A minibinder against an ArsR-type helix-turn-helix protein

A lysine on a loop between two strands marks this site on the target, an HTH arsR-type domain-containing protein from Bacillota. The strands carry tyrosines and a valine, and a neighbouring helix presents arginines. The structures are models, and every outcome comes from evaluating a modelled interface rather than from measurement.

Target sequence: MDKPDADTAKVEQRINPVPQNSEMEKTAENPICECICVHHELIDKYSDQLITLDRANNLSELFKTLGDPTRIRIMDALAKSEFCVCDLTELLGLSQSATSHQLRVLRNHALVKYRREGKMVYYSVHDPHVLELYRQGLNHNDER

Starting binder, 86 residues: PGPLEAKVARMFKAVARRLAKLPKGDKEAQKLRDRWNLYYMFFEDESKKHADGSGAEEFRDFLEWAEEMMEEINREIDEFKRDNGL

In silico complex, binder last:
């Protein structure tokens, strides 16, 4: 039985030299790849306007939460009307536990809200911004 | 947790024990269990949301509602038992 080679991966520290950029402004003899040319004026124009990583992460989590077909179907239902959990369960053809779980995920990300009325709990889209986001996404896909 | 929250938590447990004794597979008994599960999910979430003391008035309103819901399910269990000779 051969023992596994104790290959501590060969050192991957092959240092690539820093390119000497003084040669990048050459004539057509050795054309420079476009990916090396940075348009500094354009970058300077927008450098302070880019979304911060923190804000990008927050927005990314919102879209990730909507990146599920079942949750999209729930949003579609709630875009049309307020529904109690029982009616949503029937409409979607899921178990109540699965429906309640999906609603919990959506609520935790402020995509839906609920209200209580006696023994009934009704869900709706959290706010007009969320509704508009869903509708614009749907419209984009439908027009492609 | 505050006194009302602790009371509601105990009510959830007591009602759960009563629901567990109802016949398995009975559709009406299962509807009661499903409602209990739904309300308990909210109780967990609201308790977590307000653990830092924020939104005390909103949380109290929720706890009062949850208390009323546990009382209502208790009454419905009583009715179920009468209707089924239990």
């Amino acid at each position: 039985m051969d023992k596994p080679d104790a290959d501590t991966a060969k050192v991957e520290q092959r240092i690539n030299p820093v390119p000497q950029n003084s040669e990048m402004e050459k004539t057509a003899e050795n054309p420079i790849c476009e990916c090396i040319c940075v348009h500094h004026e354009l970058i300077d124009k927008y450098s302070d306007q880019l979304i911060t990583l923190d804000r990008a992460n927050n927005l990314s989590e919102l879209f990730k939460t909507l990146g599920d077909p079942t949750r999209i179907r729930i949003m579609d239902a709630l875009a049309k009307s307020e529904f109690c959990v029982c009616d949503l369960t029937e409409l979607l053809g899921l178990s109540q536990s699965a429906t309640s779980h999906q609603l919990r995920v959506l609520r935790n990300h402020a995509l839906v809200k609920y209200r209580r009325e006696g023994k009934m709990v009704y869900y709706s889209v959290h706010d007009p911004h969320v509704l508009e986001l869903y509708r614009q996404g749907l419209n984009h896909n439908d027009e492609r | 947790p505050g006194p009302l929250e602790a009371k509601v938590a105990r009510m959830f447990k007591a009602v759960a024990r009563r629901l567990a004794k109802l016949p398995k597979g009975d559709k009406e008994a299962q509807k009661l269990r499903d409602r209990w599960n739904l309300y308990y999910m909210f109780f967990e979430d609201e308790s977590k949301k307000h653990a830092d003391g924020s939104g005390a008035e909103e949380f109290r309103d929720f706890l009062e509602w949850a208390e009323e819901m546990m009382e209502e399910i208790n009454r419905e269990i009583d009715e179920f038992k009468r209707d089924n000779g239990l």

The binder lays its second helix across the target's R104, R107, Y114 and V121, while its third helix meets R116 and the loop lysine, K119. Residues discussed below 80 belong to the binder, and those above 80 to the target. Each mutant is compared with the parent sequence, the best design up to that point.

1. F42Y/D45L comes out far behind in the prediction and is dropped. On the second helix, F42 rests against the target's Y114, V121 and Y123, and D45 forms salt bridges with R104 and R107. The mutant cannot be placed reliably. Adding a hydroxyl to a hydrophobic contact and removing the arginines' counter-charge are both plausible costs.

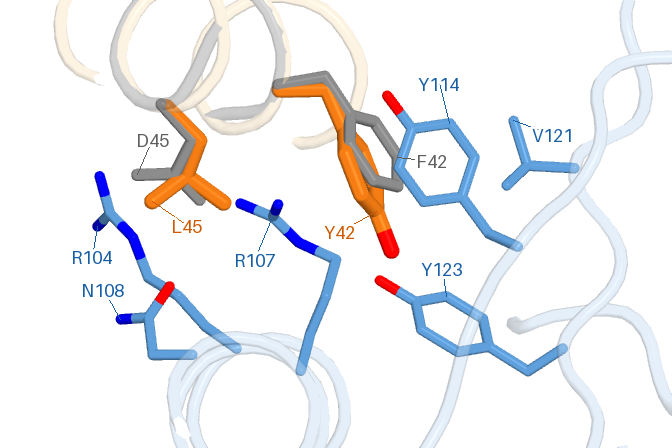
F42Y/D45L laid onto the parent's pose near R104, R107, Y114 and V121, with old side chains gray, new ones orange and target residues blue. These views use one predicted model apiece and draw its polar contacts as dashes; the discussion ignores those that don't recur across predictions.

2. L38M/M41E/K48A gives a predicted gain and becomes the parent sequence. E41 keeps the methionine's contact with the target's R104 and adds a salt bridge, though it leaves S100. M38 holds V85 but loses V121, and position 48 has no lasting contact either way. The new charge pair is an appealing explanation, but the edits are not separated.

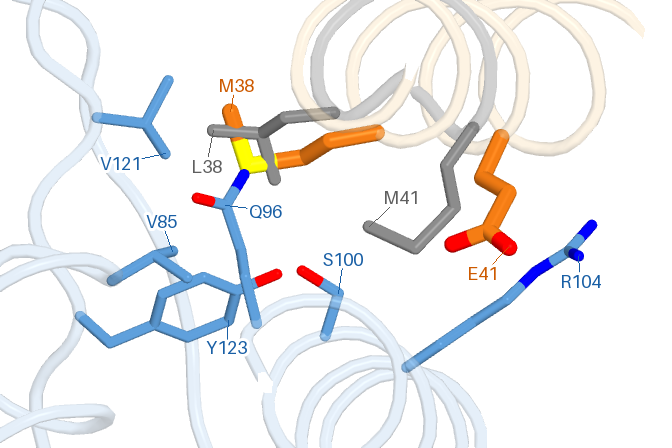
M41E and L38M with the target's V85, S100, R104 and V121.

3. K49L/M69Q comes out ahead in the prediction and is carried forward. Neither residue at 49 engages the target consistently. On the third helix, M69 lies against K119, whereas Q69 only grazes the loop, and the binder's E72 loses its salt bridge to that lysine. The contacts do not explain this gain.

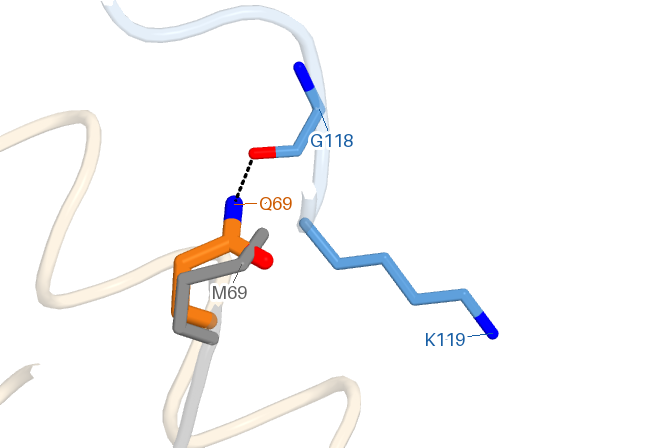
M69Q beside the target's G118 and K119.

4. D61E leaves the prediction essentially unchanged, so the parent sequence stays. Either acid merely brushes the target's R116 from the third helix, and the extra methylene produces no salt bridge.

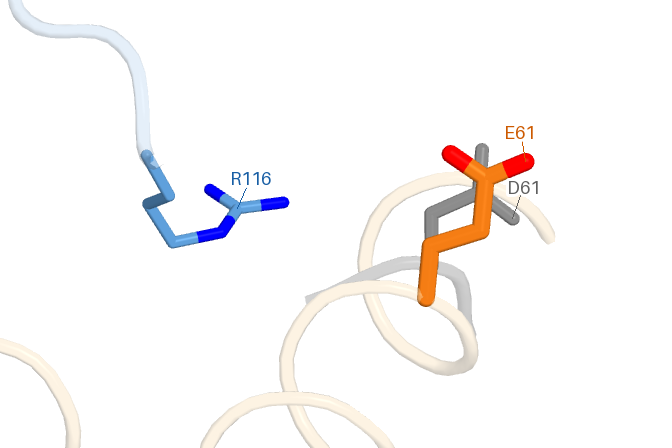
D61E near the target's R116.

5. F42L brings a predicted gain and joins the parent sequence. Leucine keeps the ring's contacts with the target's R107, Y114 and V121, giving up Y123. Elsewhere on the binder, E72 recovers its salt bridge to K119, and E41 trades its R104 salt bridge for a hydrogen bond to S100. A smaller hydrophobic side chain may let the helices settle more comfortably.

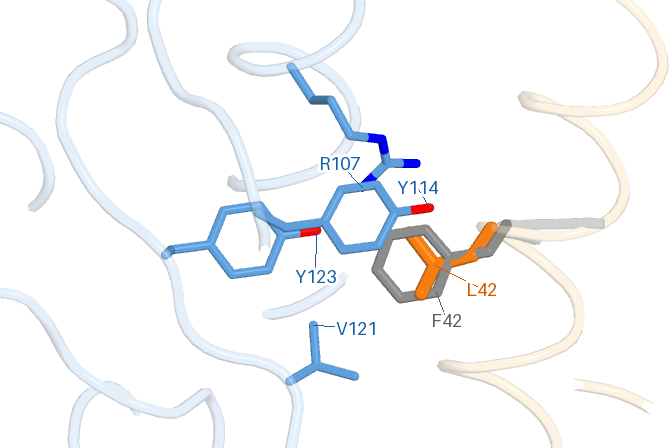
F42L among the target's R107, Y114, V121 and Y123.

6. D45L/Q69E/E76H is a large predicted loss and is discarded. No dependable binding mode emerges. Leucine cannot replace the salt bridges from D45 to R104 and R107, and histidine is a poor substitute for E76 opposite K119. Q69 had only a marginal loop contact. D45L recurs from the first mutant, though again with other edits.

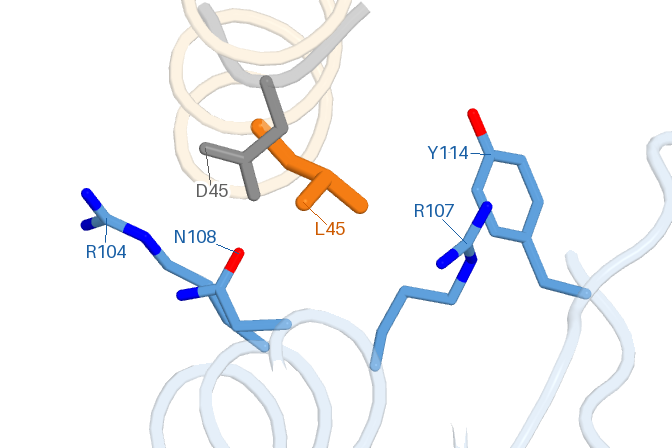
D45L near the target's R104, R107, N108 and Y114.

7. With D34S/L42S/E46D, the design falls far behind in the prediction, and the parent stands. In the parent, D34 touches the target's Q96, L42 covers Y114 and V121, and E46 hydrogen-bonds to Y114. The mutant's position is uncertain. Serine probably leaves the hydrophobic patch poorly covered, and aspartate may fall short of the tyrosine.

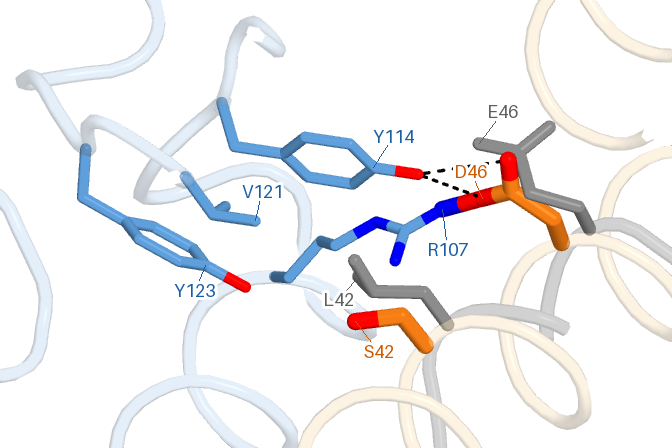
L42S and E46D facing the target's R107, Y114, V121 and Y123.

8. D45Q produces a large predicted loss and is not kept. Glutamine still lies against the target's R104 and hydrogen-bonds to R107, but cannot form the aspartate's salt bridges. The binder's E41 and E46 pick up R104 and R107 respectively, without rescuing the result. This single edit suggests that the arginines need a negative charge right here, although the longer side chain may also matter.

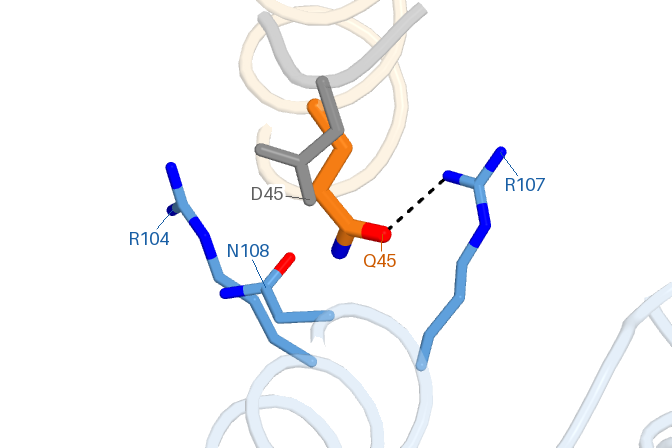
D45Q beside the target's R104, R107 and N108.

9. D34K/E44A/E72R comes out far behind in the prediction and is set aside. K34 scarcely reaches Q96, and A44 gives up the salt bridge to R104. R72 still touches K119 but brings a like charge, and the binder's E76 also loses its pairing with that lysine. Each edit makes the binder more positive against a basic surface, a likely shared cost.

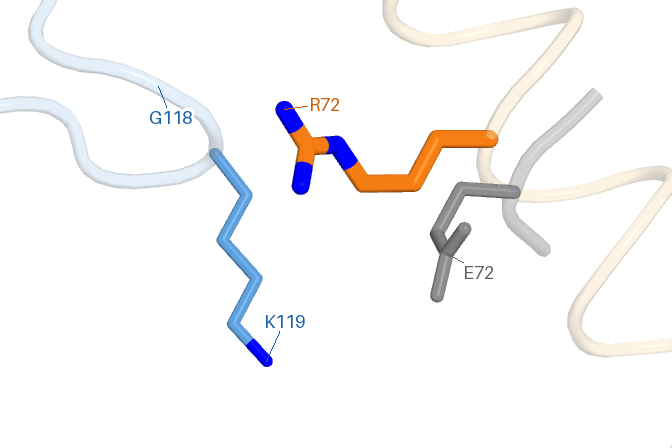
E72R beside the target's G118 and K119.

10. For D34L/W65Q the predicted loss is large, and neither edit is retained. The model finds no convincing placement. In the parent, the third helix's W65 lies across the target's R116 and V121 and hydrogen-bonds to the G118 backbone. Glutamine can donate a hydrogen bond but lacks the broad indole surface. Changing D34, beside Q96, may contribute too.

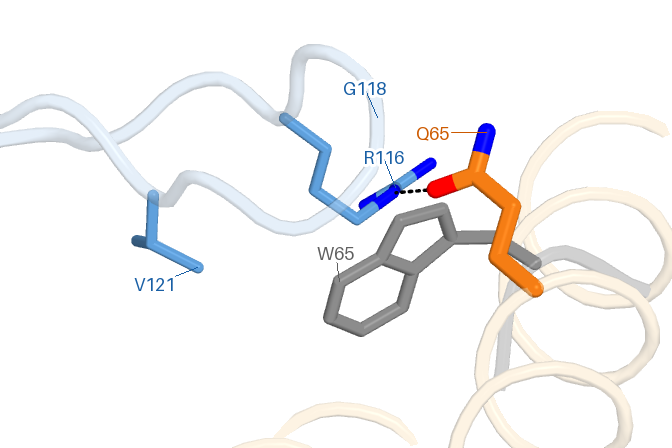
W65Q with the target's R116, G118 and V121.

11. R35H/D45G/E76T ends up far behind in the prediction, leaving the parent in place. H35 and T76 both disengage from K119, removing a like-charge contact but also a salt bridge. G45 loses the pairing with R104 and R107, and glycine tends to destabilize a helix. The binder's E41 makes new contacts with H101 and a salt bridge to R104, apparently too little to compensate.

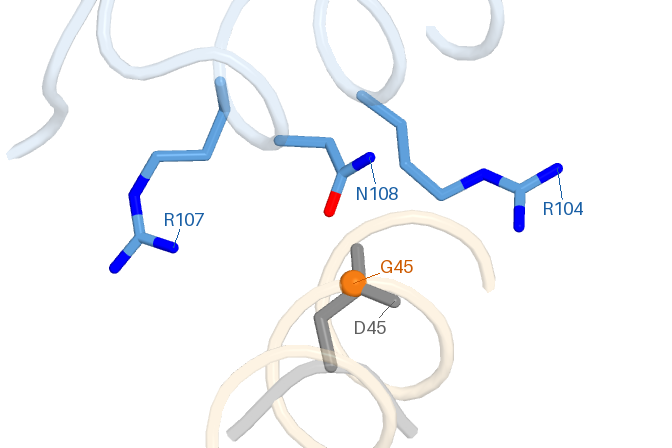
D45G near the target's R104, R107 and N108.

12. E46K/D61S shows a large predicted loss and goes no further. The complex cannot be modelled with confidence. D61 hardly meets R116, so suspicion falls more on K46, which replaces the hydrogen-bond acceptor for the target's Y114 with a positive charge near R107.

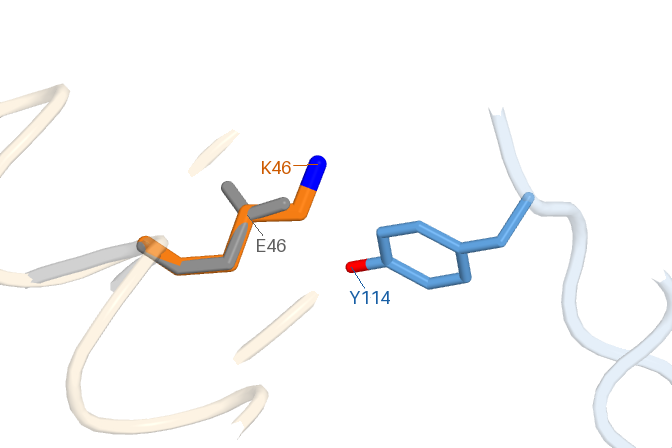
E46K laid onto the parent's pose beside the target's Y114.

13. R35K/L42F/E46K also lands far behind in the prediction and is dropped, with no reliable placement on the target. K35 keeps a positive charge where the arginine faced K119. F42 restores a ring that earlier parents accommodated, albeit less favorably than leucine. That leaves the charge reversal opposite Y114 as the likeliest main cause.

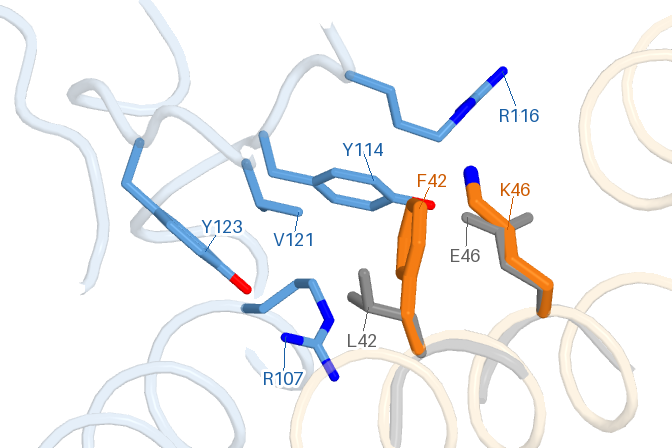
L42F and E46K laid onto the parent's pose near the target's R107, Y114, V121 and Y123.

14. E41D/E44D comes out about level in the prediction, and the parent sequence is retained. D41 exchanges the hydrogen bond to the target's S100 for a salt bridge to R104, while D44 preserves the glutamate's pairing with that arginine. These second-helix positions seem to tolerate shorter side chains when the charge remains.

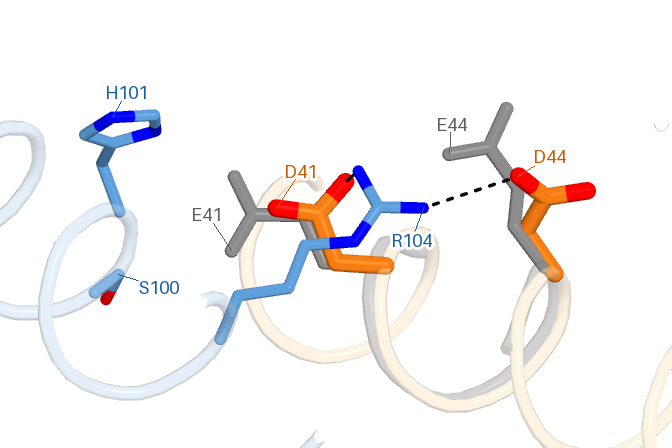
E41D and E44D with the target's S100, H101 and R104.

15. D34N/E41D/E46A results in a large predicted loss and is not adopted. N34 still touches Q96, and D41 pairs with R104 as in the previous, neutral mutant. A46 loses the hydrogen bond to the target's Y114. That seems the likeliest cost, though the charge removed at 34 could also count.

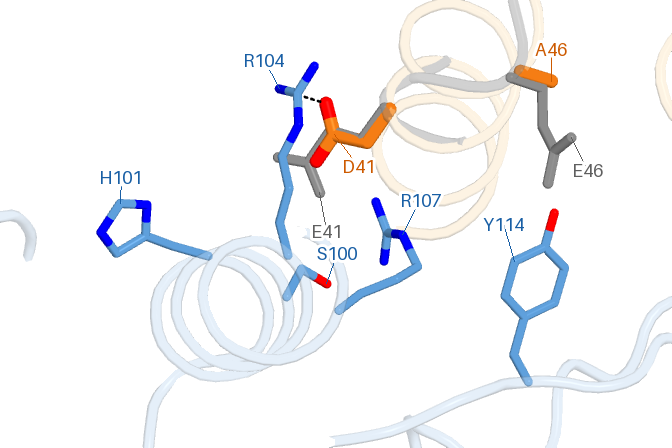
E41D and E46A near the target's S100, R104, R107 and Y114.

16. M38F/E46I finishes far behind in the prediction, so the parent is unchanged. Its docking is unresolved. In the parent, M38 now fits against both V85 and V121 of the target, where a rigid ring might crowd the interface. Isoleucine at 46 cannot hydrogen-bond to Y114. Either edit could be responsible.

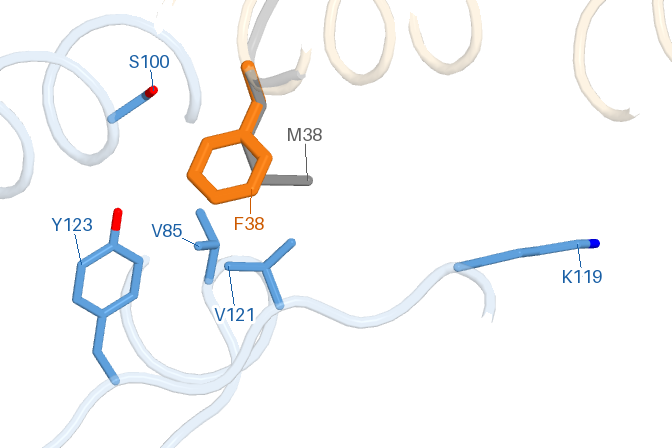
M38F laid onto the parent's pose among the target's V85, V121 and Y123.

The best design is the fifth mutant, carrying L38M/M41E/F42L/K48A/K49L/M69Q. It comes out far ahead of the starting binder in the prediction, with a confidently modelled interface.

Final binder: PGPLEAKVARMFKAVARRLAKLPKGDKEAQKLRDRWNMYYELFEDESALHADGSGAEEFRDFLEWAEEQMEEINREIDEFKRDNGL

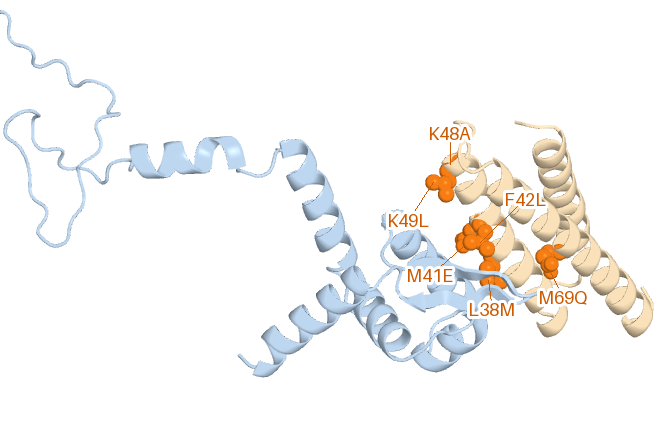
The final complex, with the target pale blue, the binder pale orange and side chains that differ from the start as orange spheres.

For this target, the predictions favor a hydrophobic centre bordered by acids. The clearest requirement is aspartate at binder position 45, facing R104 and R107, where even glutamine brings a large predicted loss. Acids at 41 and 44 accompany it, and either length appears acceptable. Glutamate at 46, hydrogen-bonded to Y114, also looks important: every mutant replacing it falls far behind, although none changes it alone. The same caveat applies to D34 beside Q96.

Over the target's V85, Y114 and V121, the favored design uses methionine at 38 and leucine at 42, the latter preferred to phenylalanine. W65 covers R116 and V121, and the binder's E72 and E76 pair with K119, though their individual contributions are not isolated. Y39, hydrogen-bonded to the K119 backbone, and F62, against R116, remain untested. The predictions argue against stripping these acids, adding positive charge opposite the target's basic residues, or putting small polar side chains in the hydrophobic centre.